# Mutating a nanobody against a DUF86 protein

Target, a DUF86-containing protein from *Aquihabitans daechungensis*: MSPRTEKERLEDILGRIARIKVAETALLEAADDQEKAAVAFDAILYNLMVIGEAVKALGVELKARNGKTPWKDVAGMRDILTHHYFRVSGEVVMATVDKPLAELRDACKAELDL

Starting nanobody: QVQLQESGGGLEQPGGSLRLSCATSGVTFYEASIGWYRQAPGKQRELVATFILGSITIYADFVEGRFTISRDNAKNTVYLQMNGLRPEDTAVYYCHALLVPDDTDDSDDYWGQGTQVTVSS

The predicted pose of the binder on its target:
Amino acid sequence: MSPRTEKERLEDILGRIARIKVAETALLEAADDQEKAAVAFDAILYNLMVIGEAVKALGVELKARNGKTPWKDVAGMRDILTHHYFRVSGEVVMATVDKPLAELRDACKAELDL
Amino acid sequence: QVQLQESGGGLEQPGGSLRLSCATSGVTFYEASIGWYRQAPGKQRELVATFILGSITIYADFVEGRFTISRDNAKNTVYLQMNGLRPEDTAVYYCHALLVPDDTDDSDDYWGQGTQVTVSS
Repeated sequence: MSPRTEKERLEDILGRIARIKVAETALLEAADDQEKAAVAFDAILYNLMVIGEAVKALGVELKARNGKTPWKDVAGMRDILTHHYFRVSGEVVMATVDKPLAELRDACKAELDL
Repeated sequence: QVQLQESGGGLEQPGGSLRLSCATSGVTFYEASIGWYRQAPGKQRELVATFILGSITIYADFVEGRFTISRDNAKNTVYLQMNGLRPEDTAVYYCHALLVPDDTDDSDDYWGQGTQVTVSS
């Protein structure tokens, strides 16, 4: 019922990034199993959506303190992958998300003093 | 407003070449992706080639190395060089961009009007 705090949003983002790393491993391990690959890819998309919503709710001052964080890349990642979902490939996923998510993770850890 | 304007379509023979251009104009947004889709009569729109995050390229499998996406940032223009054209490449080709406005963390879709490519059989 209470609105999420900014700390809680940062923690949610970190948890979702970790979930995406697990799903990337599952995607690579699926190999030619298209059903397993699709499930792993859907998990990546879902967690990117949650990250995007949490990032939208972060305050302007927090984002200003973290000017090197690629906020615009984070905002675009889910929609990039959605336009290419019929090409479920670990290479495409990693090329799209790994660097922006690493930068976002680092900013979240810094803001949480982790 | 953002506008995408395609050009370069036309009629070509099998094995021929065309170069499509997509010029962007209007407000400068962050470009999360920009590239090309096509839609043949009676079929769904499908990806041909796109840039993501400024430099990473993705091609559809049916391209088979025949098409090349490139860009000229000084002209705000993205190109699709189409070589080895086949009758099944006949379609309307659309420029598409995902843009992120400076004042939000949301992306939005933008489409051009399309340019017809026809490859005779």

The target site is mostly helical, with charged Lys72, Asp73 and Asp79 alongside His83, His84 and nonpolar Ile80, Phe86 and Val92. Numbering is sequential along each chain and follows no antibody scheme.

No binder here has been made or tested; all structures and outcomes are predictions. Each design mutates the reference, the best nanobody so far, and is compared with it.

## Ala32→Tyr and Gly54→Arg

Problem: Do Ala32→Tyr in CDR1 and Gly54→Arg in CDR2 weaken or strengthen binding?

Solution: They greatly strengthen predicted binding, and this design becomes the reference. The starting nanobody has no reliable placement. Now Tyr32 hydrogen-bonds to the target's Lys72 backbone and lies against Lys72, Gly76 and Ile80, while Arg54 forms a salt bridge with target Asp73. Both longer side chains plausibly help anchor the loops.

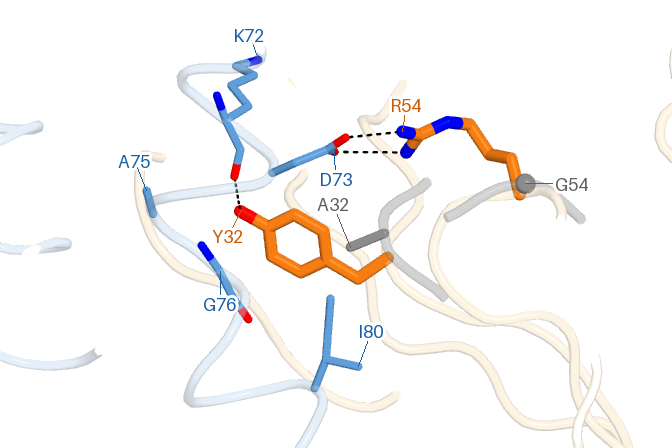
Ala32→Tyr and Gly54→Arg, with old side chains gray, new ones orange, and target residues including Lys72, Asp73 and Ile80 blue. These views use one predicted model apiece and draw its polar contacts as dashes; the description keeps to bonds found in a majority of the models.

## Thr50→Ser and Leu53→Ser

Problem: Do Thr50→Ser and Leu53→Ser in CDR2 improve binding?

Solution: No, a large regression is predicted. In the reference, Thr50 meets target His84, and Leu53 meets target Asp73 and Ile80. With two serines, no dependable pose emerges. Lost nonpolar surface at either position could be responsible.

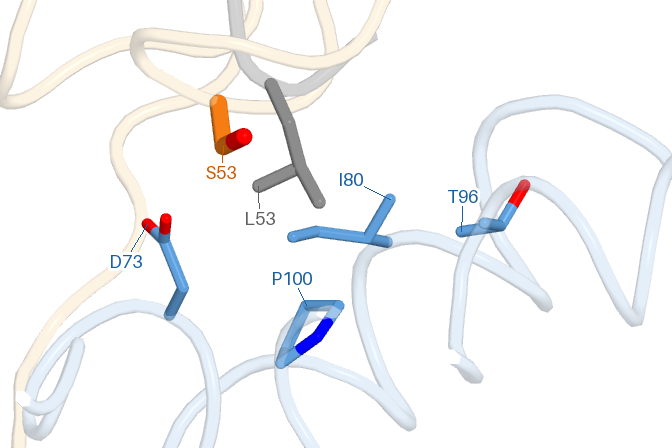
Leu53→Ser beside target Asp73 and Ile80.

## Tyr32→Ser

Problem: Identify the impact of Tyr32→Ser on binding strength.

Solution: Predicted strength decreases sharply. Serine keeps only target Ile80, and the binder's Arg54 salt bridge and Asp109 hydrogen bond to target His83 disappear. New contacts from binder Val100 and Pro101 do not compensate, suggesting that the ring positions the wider interface.

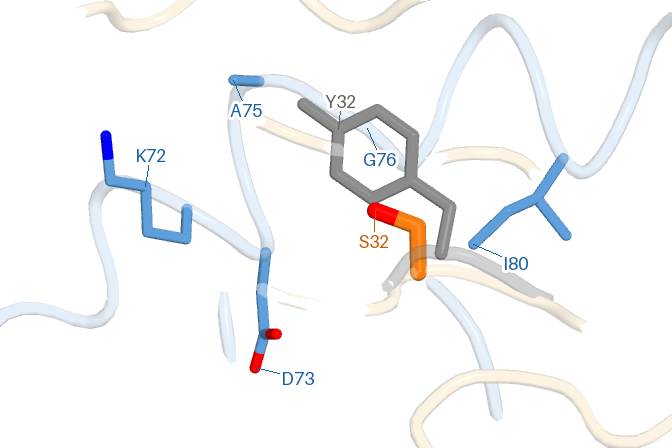
Tyr32→Ser near target Lys72, Gly76 and Ile80.

## Tyr32→Gln

Problem: If we make Tyr32→Gln, do we lose affinity?

Solution: Yes, predicted affinity falls steeply. Glutamine also retains only target Ile80. Binder Tyr37 loses its hydrogen bond to target His84, and binder Leu98 leaves target Asp79. A flexible polar chain apparently cannot replace the ring.

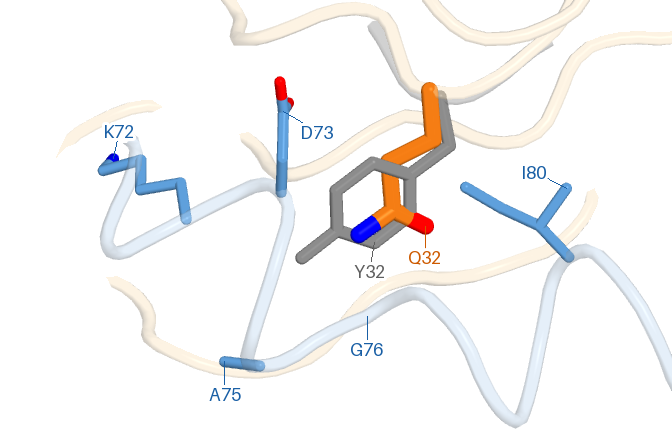
Tyr32→Gln near target Lys72, Gly76 and Ile80.

## Leu53→Ile and Ile56→Val

Problem: Do Leu53→Ile and Ile56→Val in CDR2 weaken or strengthen binding?

Solution: They greatly weaken predicted binding, leaving no reliable pose. Leu53 normally rests against target Asp73 and Ile80, while Ile56 only grazes target Ala95 and Thr96. Both replacements remain hydrophobic, so shape probably matters, though neither mutation is isolated.

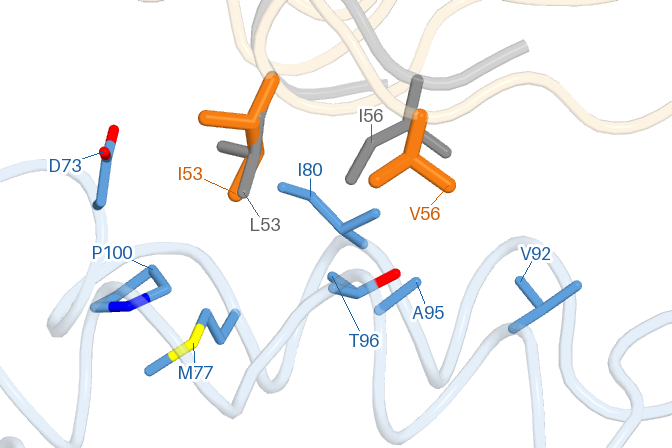
Leu53→Ile and Ile56→Val with target Asp73, Ile80, Ala95 and Thr96.

## Ile58→Tyr

Problem: Does Ile58→Tyr in CDR2 improve binding?

Solution: Yes, an improvement is predicted, and this becomes the reference. Both side chains contact target Val92, but binder Ile52 trades target His84 for Thr96. The benefit may come from this neighbouring rearrangement.

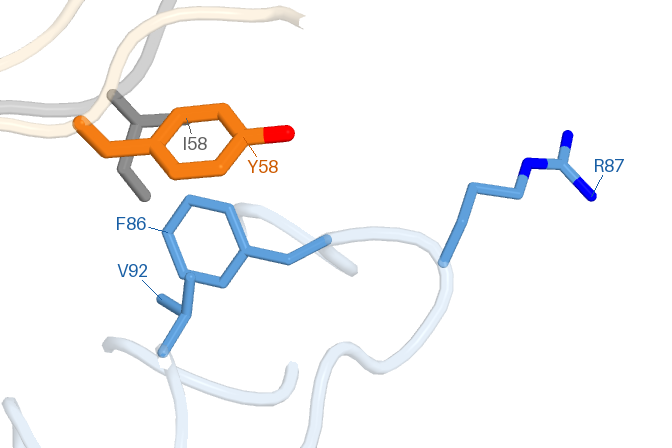
Ile58→Tyr beside target Phe86, Arg87 and Val92.

## Arg54→Gly

Problem: Identify the impact of reverting Arg54→Gly.

Solution: Computed binding strength decreases sharply. Without the salt bridge to target Asp73, the nanobody has no convincing placement, even with Tyr32 present. This reversion shows that Arg54 matters individually, probably through its charge and reach.

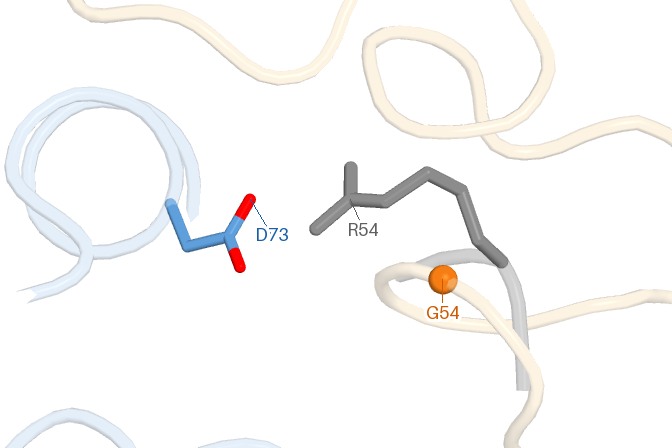
Arg54→Gly, overlaid on the reference pose, beside target Asp73.

## Ile52→Leu and Asp109→Glu

Problem: If we make Ile52→Leu in CDR2 and Asp109→Glu in CDR3, do we lose affinity?

Solution: Yes, predicted affinity falls. Leu52 only brushes target Ile80 and Thr96, where isoleucine packs, although binder Leu53 picks up Thr96. Glu109 touches target His83 without aspartate's hydrogen bond. Either loss could contribute.

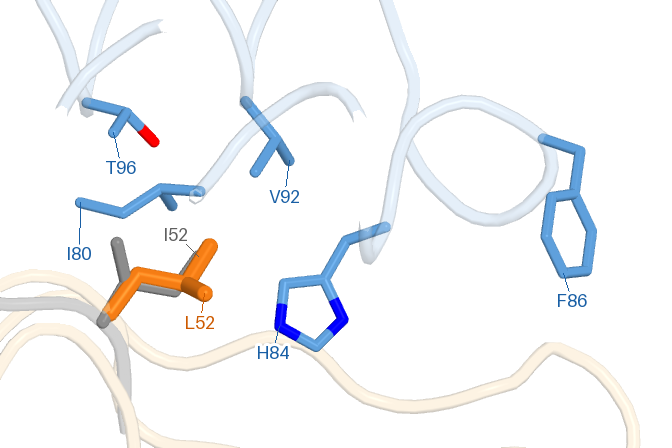
Ile52→Leu among target Ile80, His84, Val92 and Thr96.

## Ser107→Gly

Problem: Does Ser107→Gly in CDR3 weaken or strengthen binding?

Solution: It greatly weakens modelled binding. Serine hydrogen-bonds to target Asp79, which glycine hardly reaches. Glycine lacks the hydroxyl and may also loosen the loop.

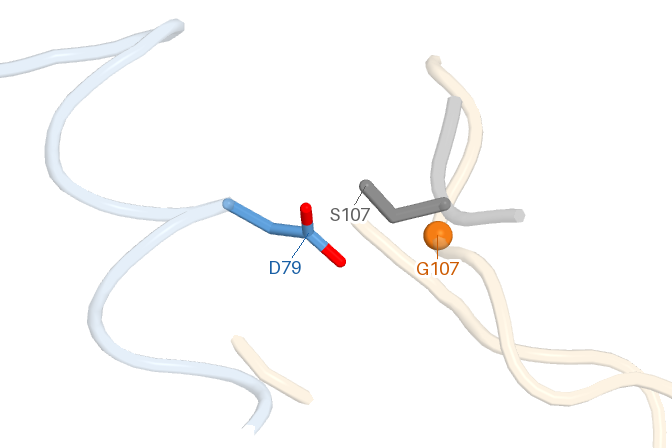
Ser107→Gly beside target Asp79.

## Leu53→Lys

Problem: Does Leu53→Lys improve binding?

Solution: No, a large regression is predicted, with no trustworthy pose. Lysine could in principle pair with target Asp73, but leucine's fit against both Asp73 and nonpolar Ile80 seems more valuable.

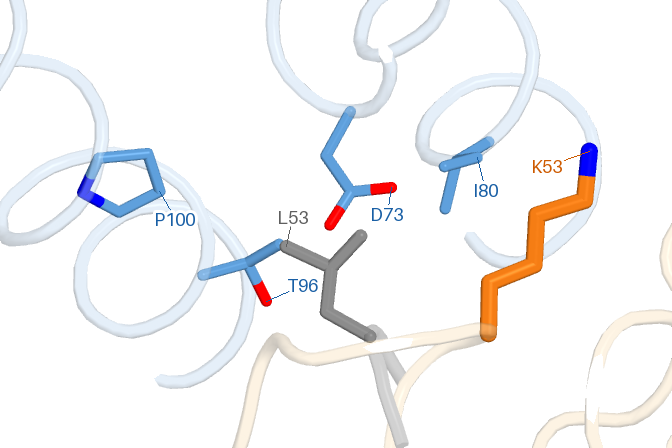
Leu53→Lys near target Asp73 and Ile80.

## Tyr30→Lys

Problem: Identify the impact of Tyr30→Lys in CDR1.

Solution: Predicted binding strength decreases greatly. Lysine keeps contact with target Lys72 and replaces tyrosine's hydrogen bond to target Asp73 with a salt bridge. However, binder Arg54 loses its own bridge, suggesting competition for one carboxylate.

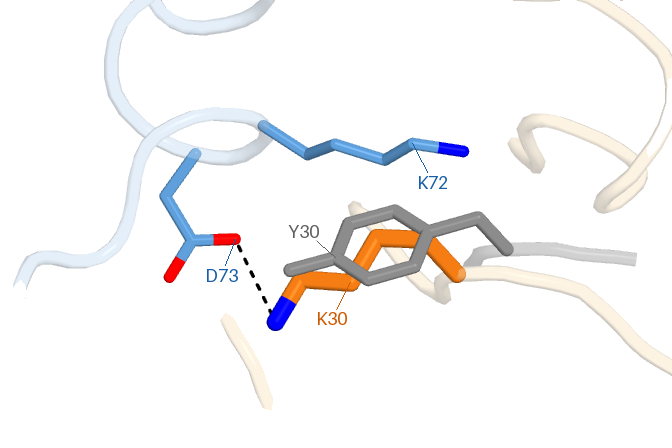
Tyr30→Lys beside target Lys72 and Asp73.

## Thr57→Gln

Problem: If we make Thr57→Gln in CDR2, do we lose affinity?

Solution: Yes, expected affinity falls. Neither residue consistently touches the target, so contacts do not explain the loss.

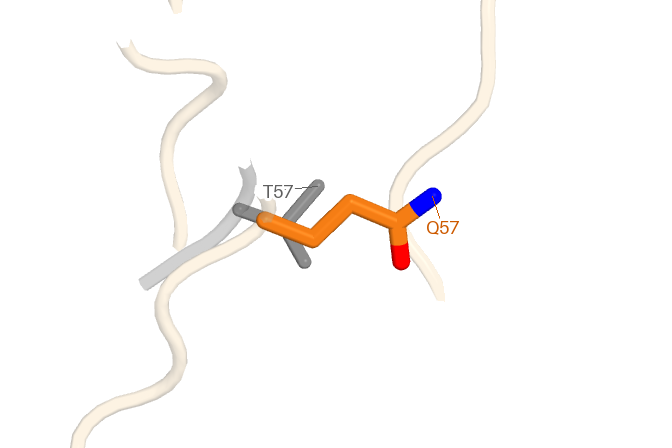
Thr57→Gln, with no target residue close enough to draw.

## Asp106→Ser and Ser107→Gly

Problem: Do Asp106→Ser and Ser107→Gly in CDR3 weaken or strengthen binding?

Solution: They weaken predicted binding. Position 106 makes no lasting target contact either way. The hydrogen bond from Ser107 to target Asp79 disappears again, making that the likelier cause.

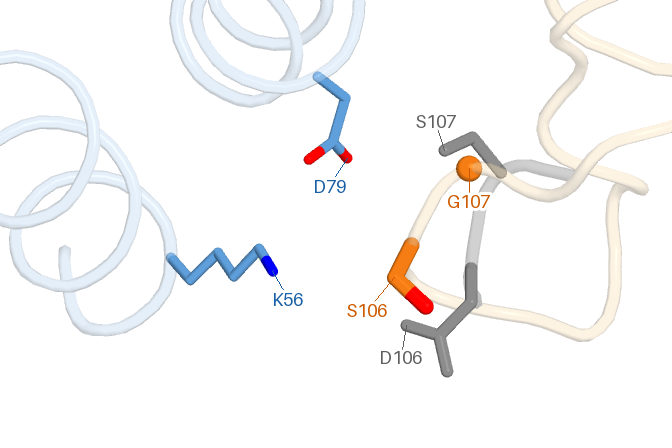
Asp106→Ser and Ser107→Gly with target Lys56 and Asp79.

## Ile56→Ser and Asp109→Glu

Problem: Do Ile56→Ser and Asp109→Glu improve binding?

Solution: No; predicted binding is about the same, so the reference stays. Ser56 retains contact with target Ala95 and adds a hydrogen bond to its backbone, while binder Leu53 gains target Pro100. Glu109 touches target His83 but loses the hydrogen bond. Gains and losses may cancel.

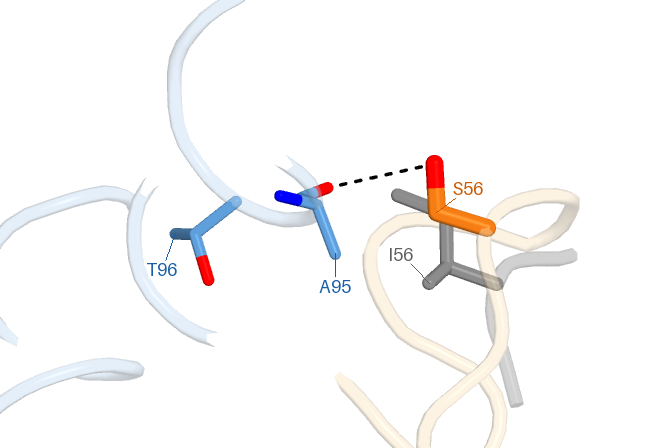
Ile56→Ser beside target Ala95 and Thr96.

## Phe29→Glu and Ile52→Leu

Problem: Identify the impact of Phe29→Glu in CDR1 together with Ile52→Leu.

Solution: Modelled binding strength decreases sharply. Phe29 has no stable target contact, whereas Glu29 forms a salt bridge with target Lys72. Leu52 abandons target Ile80 and Thr96 for Phe86. That shift, or lost support within CDR1, may outweigh the new bridge.

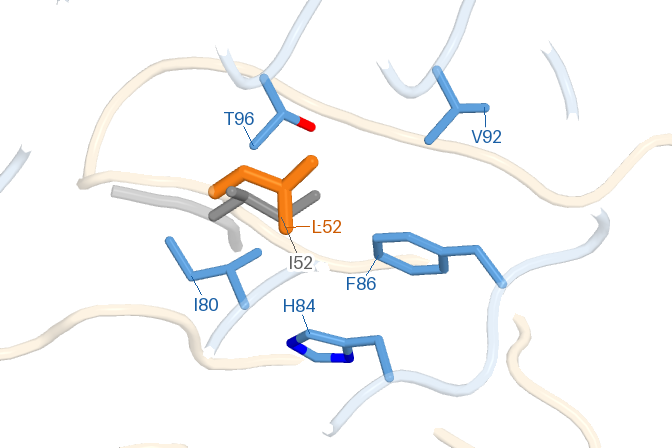
Ile52→Leu among target Ile80, Phe86 and Thr96.

## Ser107→Gly and Asp109→Glu

Problem: If we combine Ser107→Gly and Asp109→Glu, do we lose affinity?

Solution: Yes, predicted affinity falls steeply. Glu109 preserves the hydrogen bond to target His83 here, but target Asp79 loses contact with binder positions 107 and 98. The result resembles Ser107→Gly alone.

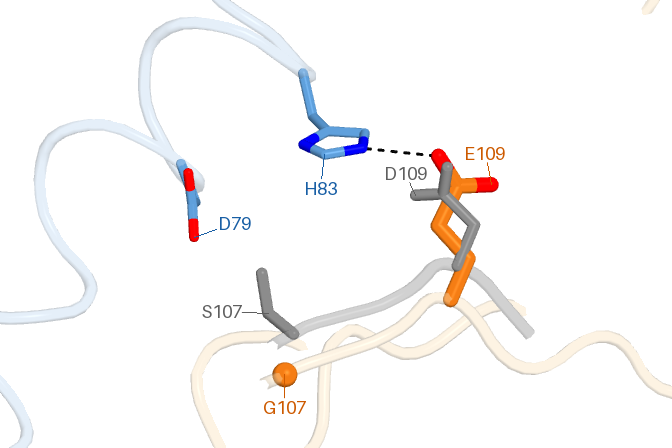
Ser107→Gly and Asp109→Glu with target Asp79 and His83.

## Tyr32→Pro

Problem: Does Tyr32→Pro weaken or strengthen binding?

Solution: It greatly weakens predicted binding, and placement becomes uncertain. Proline cannot reproduce tyrosine's hydrogen bond to the target's Lys72 backbone, offers less surface to Gly76 and Ile80, and may distort CDR1.

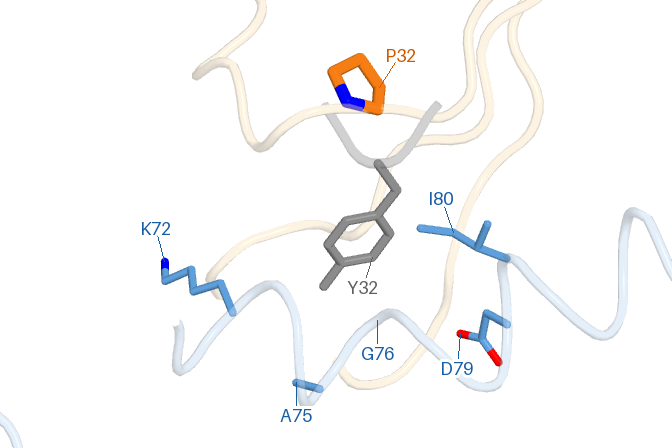
Tyr32→Pro near target Lys72, Gly76 and Ile80.

## Tyr58→Met

Problem: Does Tyr58→Met improve binding?

Solution: No, a regression is predicted. Methionine keeps target Val92 and adds target His84 and Arg87, but binder Ile52 loses target Thr96. This fits the idea that tyrosine helps by positioning Ile52.

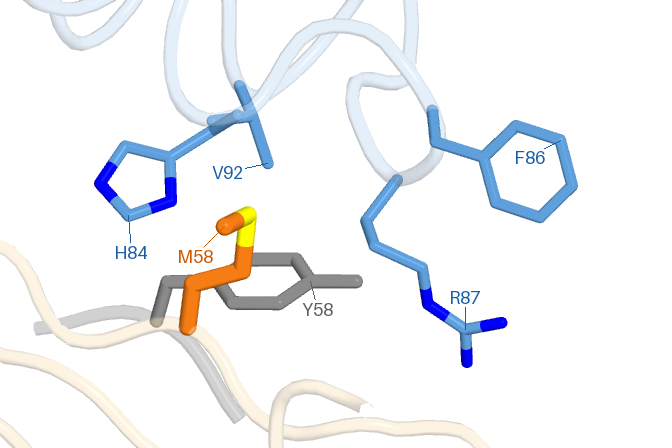
Tyr58→Met among target His84, Arg87 and Val92.

## His96→Tyr

Problem: Identify the impact of His96→Tyr in the binder's CDR3.

Solution: Computed binding strength decreases greatly. Tyrosine hydrogen-bonds to target His83, which histidine only skims. Meanwhile, binder Ile52 shifts from target Thr96 to His84, and binder Ile56 picks up Thr96. The larger ring may disturb neighbouring packing.

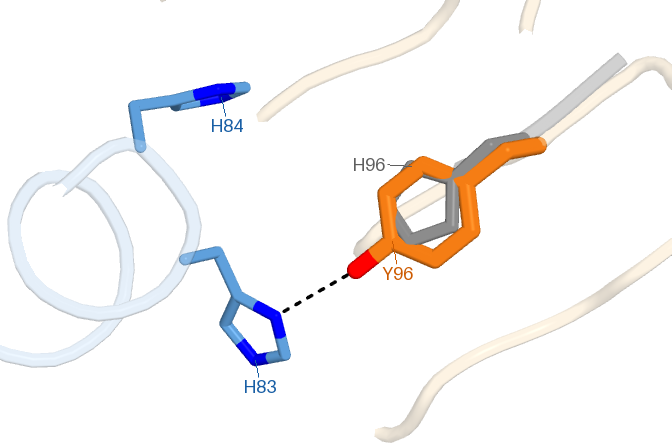
His96→Tyr beside target His83 and His84.

## What this target wants

The best design carries Ala32→Tyr, Gly54→Arg and Ile58→Tyr. It is predicted to bind far better than the start, with moderate confidence in its interface.

Final nanobody: QVQLQESGGGLEQPGGSLRLSCATSGVTFYEYSIGWYRQAPGKQRELVATFILRSITYYADFVEGRFTISRDNAKNTVYLQMNGLRPEDTAVYYCHALLVPDDTDDSDDYWGQGTQVTVSS

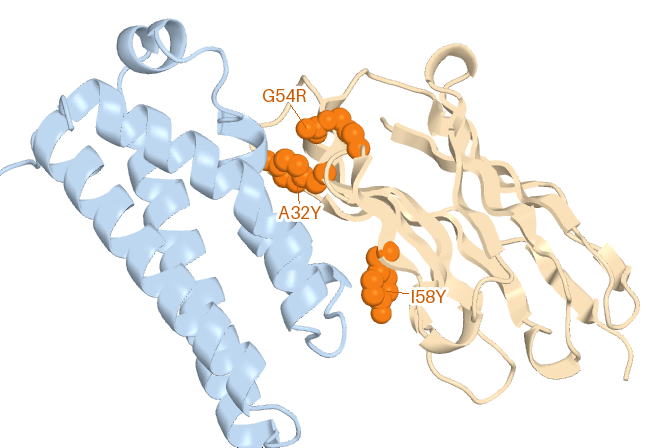
The final complex, with the target pale blue, the binder pale orange and mutated side chains as orange spheres.

The predictions favor aromatic Tyr32 spanning target Lys72, Gly76 and Ile80, positive Arg54 and neutral Tyr30 at target Asp73, and hydrogen-bonding Ser107 at target Asp79. They also favor hydrophobic Ile52 and Leu53 against target Ile80, with Tyr58's ring beside target Val92.

Binder Tyr37, Leu47 and Thr50 surround target His84, while binder Leu98 covers target Asp79 and Ile80. Binder Ile56, at target Ala95, and acidic Asp109, at target His83, tolerate a joint change to serine and glutamate.

The predictions disfavor removing the ring at binder position 32, glycine at 54 or 107, lysine at 30 or 53, glutamine at 57 and tyrosine at 96. Even conservative swaps at 52 and 53 deserve caution, as does any new polar bond that displaces existing contacts.